Shaping a minibinder against a PadR family regulator

The surface covered by the binder is a mostly helical patch on a PadR family transcriptional regulator from Actinomycetes. It offers tyrosine rings, a methionine and accessible backbone, with a positively charged strand alongside. Every structure and every effect on binding described here is a computer prediction, not a measurement.

Target: MDGPRGPGGPRGRGGRRGHGPRGGRAGRGDVRVTILRLLSEEPMHGYQLMQTISERSHGRWTPSAGAVYPTLSALADEGLITLVETDGRKLATLTEAGTAHVEQHRADWADPFADAEASEGPELPALMHELHGAVRHAAQAATGAQRVRIGEILAQARKDVYAALAGGEDDTATPGPGDAS

Starting binder, 75 residues: SNLSPGEQGMRQIRKNPMQKLLQEARDAVAKFEAGKLAEEMRQAQIDMLKEPIFFSGKEFPALAEQARELLRKLQ

Predicted starting complex, target first:
């Protein structure tokens, strides 16, 4: 059997071509564009940029230092930002050229947070991660009575999650919400 | 040291972001010692490590010291 070493399946390739000026949608995870857009709001440190991206994406995009800091250096080398050491940390600020660059290209750039803004609520995996940390701390530090109480909280939370899925938003269709309580 | 368990829990929540940054830096140091870290990435970690040194010096002095140690290994 001759394995599909070539294109494997000739489907879908054409749809992604012809995206020159339209590249804004593909730039959703584009660190460079996102940094420039955020700095057009206010000067920020690299850590603030990382935090802001994580917060506005509701945890869906948490760029590493290795993604953010080299991009800041490149933007500074291009003359689009300045990096000024303040309180032992570098503050990034758009230059006049950087501001003009953002104004010139903003319409062509996707909003990197548009999908997150259209989200139907909080990012459940991120919330679960934070809860797991709190419970892990409690397992190491709580008294027996506190462990019992935390266990009751978790058991009730599980029930409440299923109740939300089953009845809260579709009471018009739920056959017996009174039975579920 | 005299914090209740609940106060220690809240302190840990403030500490967790710094520990995550230090873990990224530890991974970078391992790559650097193996000769597998690009110079641009080395400099990124150096710049990043200044944040936990700055923020942790009073409240989390052990984290600040860990950050200084990692910084020394990258320089």
């Amino acid at each position: 059997m001759d394995g599909p070493r070539g294109p494997g399946g000739p489907r879908g390739r054409g749809g992604r071509r012809g995206h020159g000026p339209r590249g804004g949608r593909a730039g959703r995870g584009d660190v460079r564009v996102t940094i420039l857009r955020l700095l057009s709001e206010e000067p920020m440190h690299g850590y603030q940029l990382m935090q802001t991206i994580s917060e506005r994406s509701h945890g869906r995009w948490t760029p590493s230092a290795g993604a953010v800091y080299p991009t800041l250096s490149a933007l500074a080398d291009e003359g689009l930002i300045t990096l000024v050491e303040t309180d032992g940390r570098k503050l990034a600020t758009l230059t006049e050229a950087g501001t003009a660059h953002v104004e010139q290209h903003r319409a062509d750039w996707a909003d990197p947070f548009a999908d997150a803004e259209a989200s139907e609520g909080p990012e459940l995996p991120a919330l679960m991660h934070e809860l797991h940390g709190a419970v892990r701390h409690a397992a190491q530090a709580a008294t027996g009575a506190q462990r019992v109480r935390i266990g009751e909280i978790l058991a009730q939370a599980r029930k409440d999650v299923y109740a939300a899925l089953a009845g809260g938003e579709d009471d018009t269709a739920t056959p017996g919400p009174g039975d579920a309580s | 040291s005299n914090l209740s368990p609940g106060e220690q829990g809240m302190r840990q929540i403030r500490k967790n972001p710094m520990q995550k940054l230090l873990q990224e830096a530890r991974d970078a140091v391992a790559k650097f010692e193996a000769g597998k870290l690009a110079e641009e990435m080395r400099q990124a970690q150096i710049d990043m490590l200044k944040e936990p040194i700055f923020f942790s010096g009073k409240e989390f002095p052990a984290l600040a010291e860990q950050a200084r140690e990692l910084l020394r290994k990258l320089q």

At the start, the binder's first helix lays L21 against target Y47 and M50, while its second runs past target P70 and Y69 to form salt bridges with R89 and K90. Each step makes one or more swaps in the template, meaning the best design so far, and is judged against it.

The binder bearing E40L is predicted to stick to the target far worse than the template. Binder E40, in the second helix, rests against target P70, and with leucine there no reliable bound arrangement emerges. A hydrophobic side chain might seem a natural partner for a proline ring, so this contact does not explain the loss. The swap is dropped.

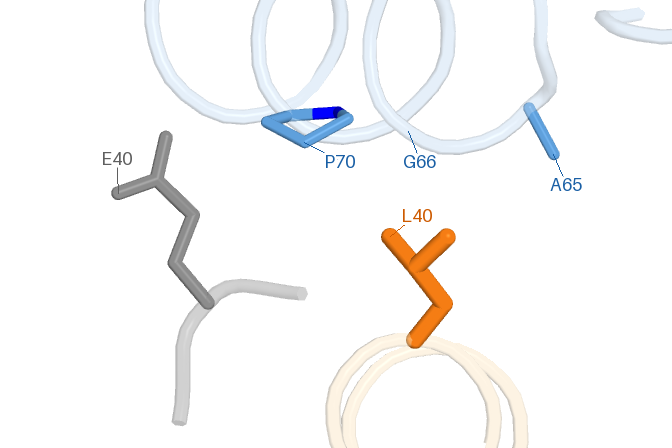
E40L laid onto the earlier pose near target A65, G66 and P70, with the old side chain gray, the new one orange and target residues blue. Each close-up shows one of several predicted models, with close polar atoms joined by dashes; the description keeps to bonds found in a majority of the models.

Next comes M41Q, a probable large improvement. Binder M41 lies against target G66 and P70. Glutamine gives up P70 but stays on G66 and hydrogen bonds to its backbone. Glycine leaves the main chain accessible, so an amide plausibly suits this spot better than a greasy side chain. M41Q enters the template.

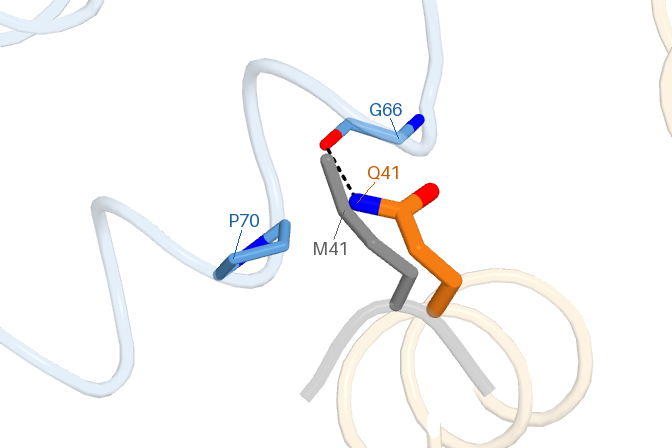
M41Q beside target G66 and P70.

The predicted effect of Q8E on binding is neutral. Neither side chain at this first-helix position keeps hold of the target. The binder shifts, bringing its P52 onto target R89 while its F54 leaves R89 and its F55 leaves target Y47. The template is unchanged.

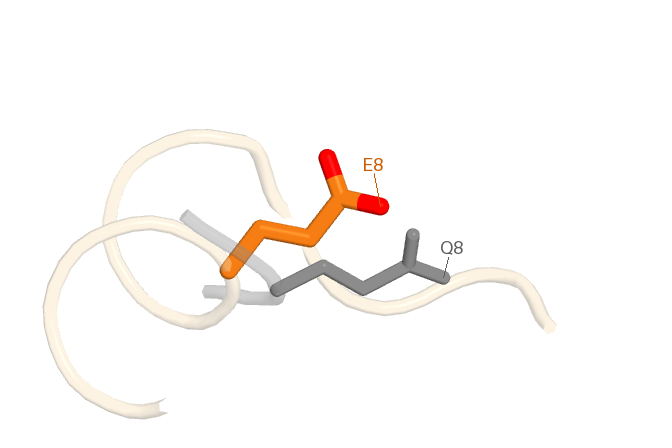
Q8E, with the old binder laid onto the new pose and no target residue close enough to draw.

When K20R and L21F are introduced together, predicted binding declines. Arginine adds a hydrogen bond to target Q51, and phenylalanine meets the same target Y47 and M50 as leucine. The binder moves, however: its M48 gains target M50, but its K50 loses target G88 and its F55 loses target Y47. The extra bulk may displace it, though neither swap can be singled out. Both are discarded.

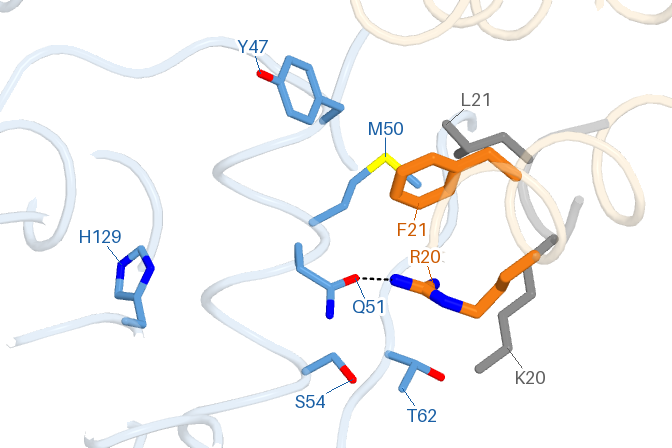
K20R and L21F near target Y47, M50, Q51 and T62.

P52M appears strongly beneficial to computed binding. Binder P52 has no lasting contact, whereas methionine reaches target Y47. As the binder resettles, its I13, P17 and L21 gain target E55, S54 and T62 respectively, while its E24 and A44 give up some contacts. Methionine fits well against aromatic rings, and removing a proline may also relax the second helix. The swap is kept.

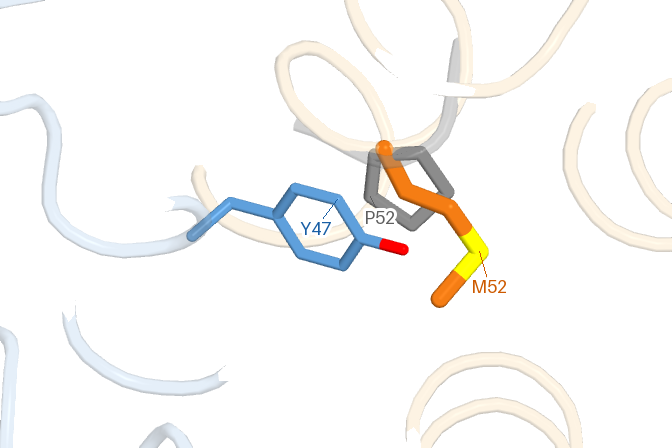
P52M beside target Y47, with the old binder laid onto the new pose.

The binder bearing M10T and M52F is expected to hold the target far more weakly than the template, and it finds no dependable pose. Binder M10 has no regular partner, while M52 sits on target Y47. A rigid ring may fit there poorly, or threonine may weaken the first helix, but the pair cannot be separated. Neither is kept.

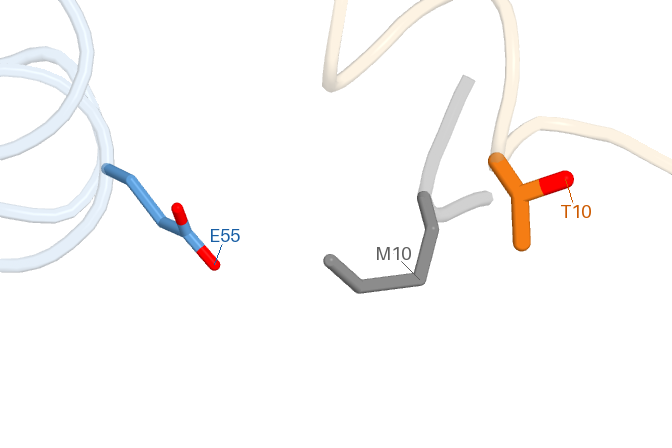
M10T near target E55, with the variant laid onto the earlier pose.

F54A with F55L is a probable wash. Alanine still touches target R89, and leucine keeps phenylalanine's contacts with target H45, Y47 and Q48, although binder S56 loses its hydrogen bond to Y47. Smaller nonpolar groups apparently suffice at this end of the second helix. The template keeps both phenylalanines.

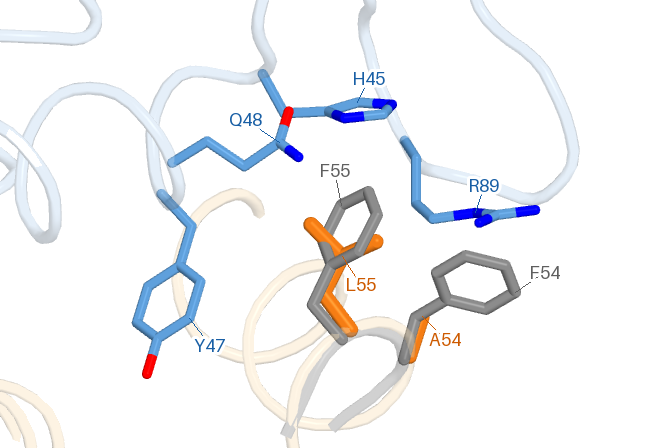
F54A and F55L near target H45, Y47, Q48 and R89, with the old binder laid onto the new pose.

The computed effect of A44K on binding is severely detrimental. Binder A44 tucks against target A65 and Y69, and the lysine variant has no convincing placement. The likely reason is that a space fitting a methyl group cannot take a long, charged chain. Alanine stays.

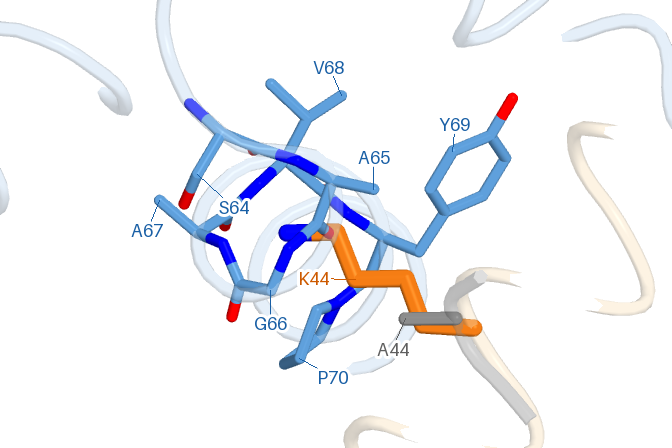
A44K laid onto the earlier pose among target residues S64 to P70.

When E40N and E51W are introduced, predicted binding falls sharply and no trustworthy pose remains. Binder E40 touches only target P70. Binder E51 nestles among target H45, Y47, Y69 and R89, hydrogen bonding to Y69 and to the backbone of G46, Y47 and K90. Tryptophan could hardly reproduce that network, which makes it the natural suspect, but position 40 has already failed once with leucine. Both swaps are dropped.

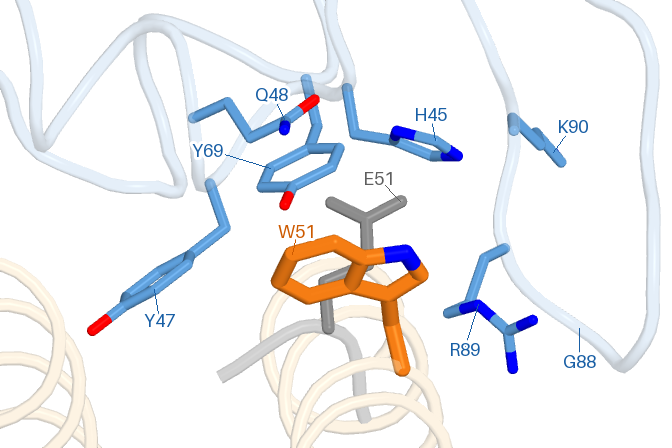
E51W laid onto the earlier pose near target H45, Y47, Y69, R89 and K90.

G6A with P17M appears beneficial to modelled binding. Position 6 has no steady contact before or after. Binder P17 touches only target S54, whereas methionine spreads across target Y47, M50, Q51, S54 and T62. Nearby, binder M10 gains target E55 and binder I13 gains target S54 and H58, while binder A44 loses target A65. The broader coverage points to methionine, but both swaps should also favor a helix, so the credit stays with the pair. Both join the template.

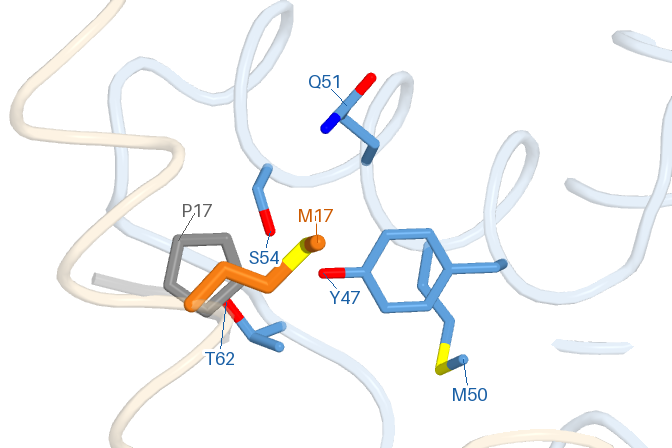
P17M against target Y47, M50, Q51, S54 and T62, with the old binder laid onto the new pose.

The binder bearing I13V is predicted to stick about as well as the template. The shorter valine keeps target S54 and G59 but lets go of E55 and H58, suggesting that those outer contacts add little. Isoleucine remains.

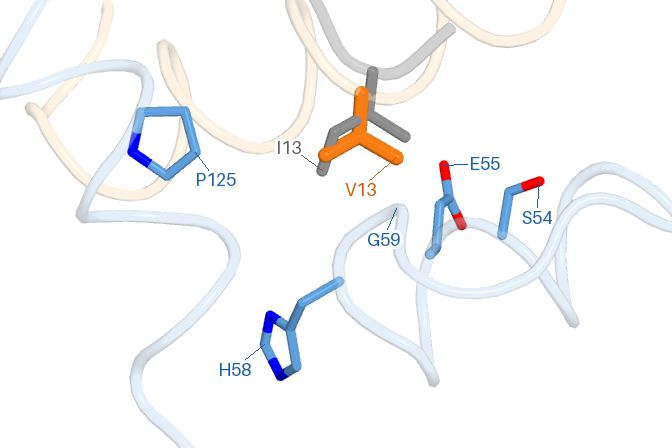
I13V near target S54, E55, H58 and G59.

P5E with E40R probably makes no difference to binding. Binder position 5 has no steady partner either way, and arginine lies on target P70 as glutamate does. Position 40 therefore seems not to need a negative charge. Neither swap is adopted.

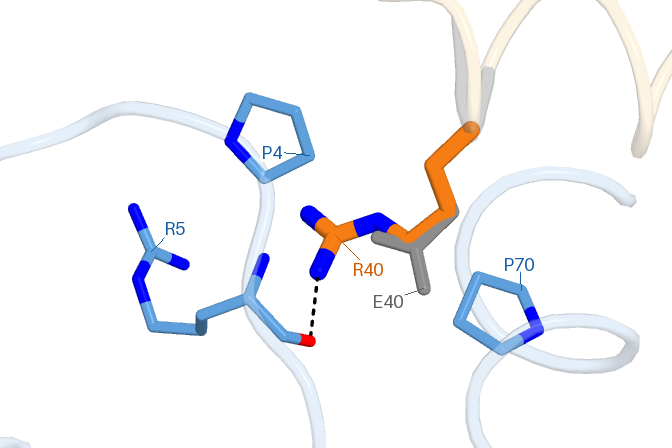
E40R near target P4, R5 and P70, with the old binder laid onto the new pose.

The modelled effect of S56K on binding is neutral. Binder S56 hydrogen bonds to target Y47, while lysine leans on that ring and bonds to target Q51 instead. One polar contact seems to substitute for another, and serine is retained.

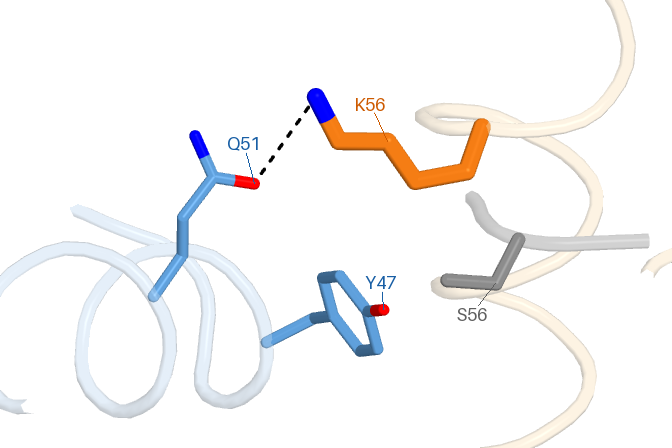
S56K beside target Y47 and Q51.

When D47N is introduced into the template, predicted binding holds steady. Asparagine preserves the contact of binder D47 with target Y69 but loses its salt bridge to target K90. That charge pair evidently contributes little, as is common where water competes for both partners. The swap is not carried forward.

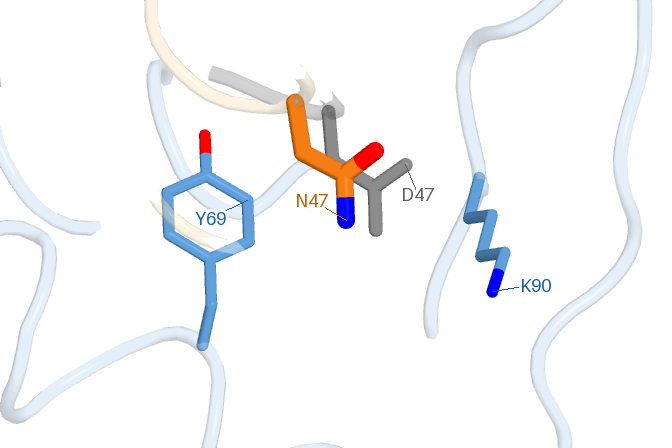
D47N beside target Y69 and K90.

G9I appears inconsequential for computed binding. Binder G9 has no persistent contact in the template, and isoleucine only grazes target E123, away from the main patch. The added hydrophobic surface seems to find little to cover, and glycine stays.

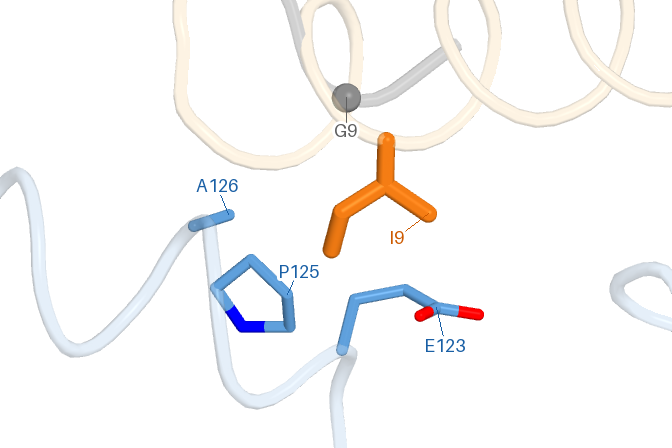
G9I near target E123, P125 and A126.

The binder bearing M52P and F54A is expected to stick less well than the template. Proline still touches target Y47, and alanine still touches target R89. The losses lie earlier in the second helix, where binder E40 leaves target P70, binder Q41 loses its bond to target G66, and binder A44 leaves target Y69. Since F54A is tolerated alongside F55L, proline is the likelier cause, perhaps by changing how the helix lies. Both are rejected.

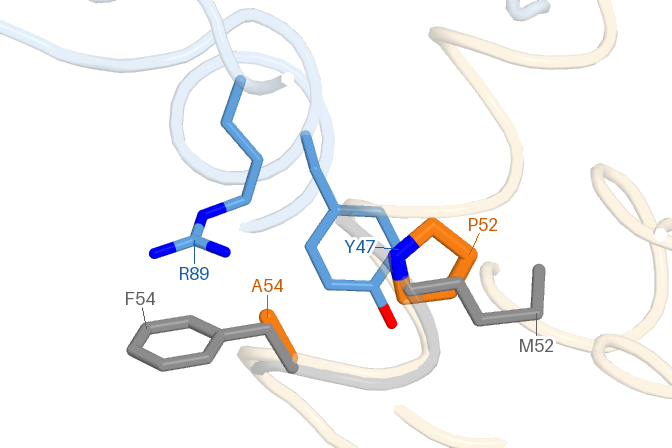
M52P and F54A near target Y47 and R89, with the old binder laid onto the new pose.

E40M is a probable wash. Methionine rests on target P70 just as glutamate does, so binder position 40 seems able to do without charge altogether. The template keeps glutamate.

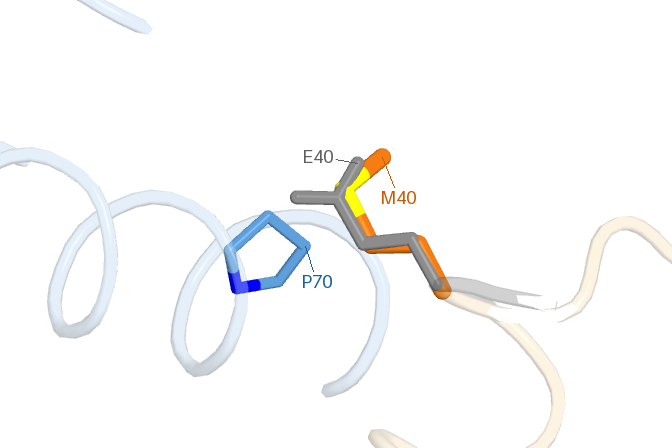
E40M beside target P70.

The predicted effect of Q8T with E40K is neutral. Binder position 8 again has no lasting contact, and lysine takes over the contact with target P70. Glutamate, arginine, methionine and lysine are all long and flexible, which may distinguish them from leucine, although leucine is tested only in the starting design. Neither swap is kept.

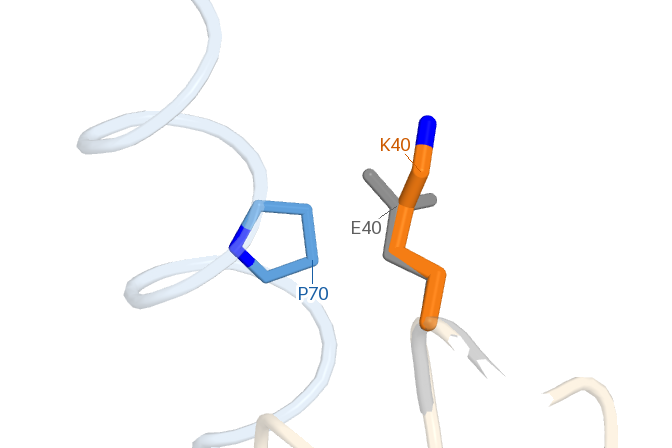
E40K beside target P70, with the old binder laid onto the new pose.

The best design overall carries G6A, P17M, M41Q and P52M. It is predicted to bind far better than the start, with a confidently modelled interface.

Final binder: SNLSPAEQGMRQIRKNMMQKLLQEARDAVAKFEAGKLAEEQRQAQIDMLKEMIFFSGKEFPALAEQARELLRKLQ

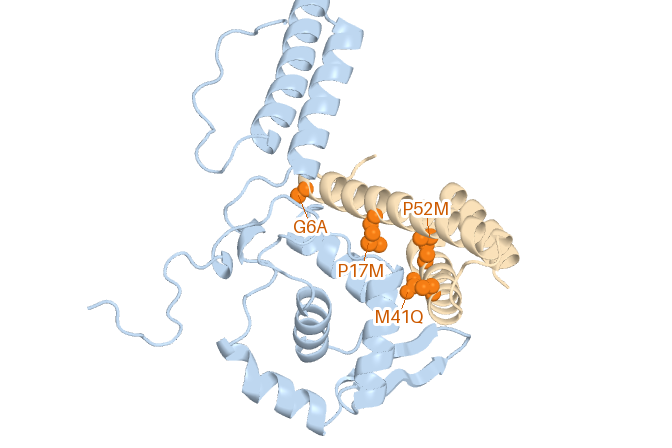
The final complex, with the target pale blue, the binder pale orange and the side chains that differ from the start as orange spheres.

The predictions favor a binder that covers target Y47 and its neighbors with flexible, nonpolar side chains: methionine at binder position 52, methionine at 17 (tested only with alanine at 6), and leucine at 21. Around target G66 and Y69, they favor glutamine at binder position 41 to bond with the backbone and a small residue at 44. Binder E51 is worth preserving for its hydrogen bond network, although it is never swapped alone.

Binder position 40 accepts long, flexible side chains of either charge or none, and positions 5, 8, 9, 13, 47 and 54 to 56 tolerate the swaps tried, without predicted gain. The things to avoid are leucine at 40, lysine at 44 and proline at 52. Larger rings at 21, 51 and 52 also call for caution, though each loses only in company with another swap.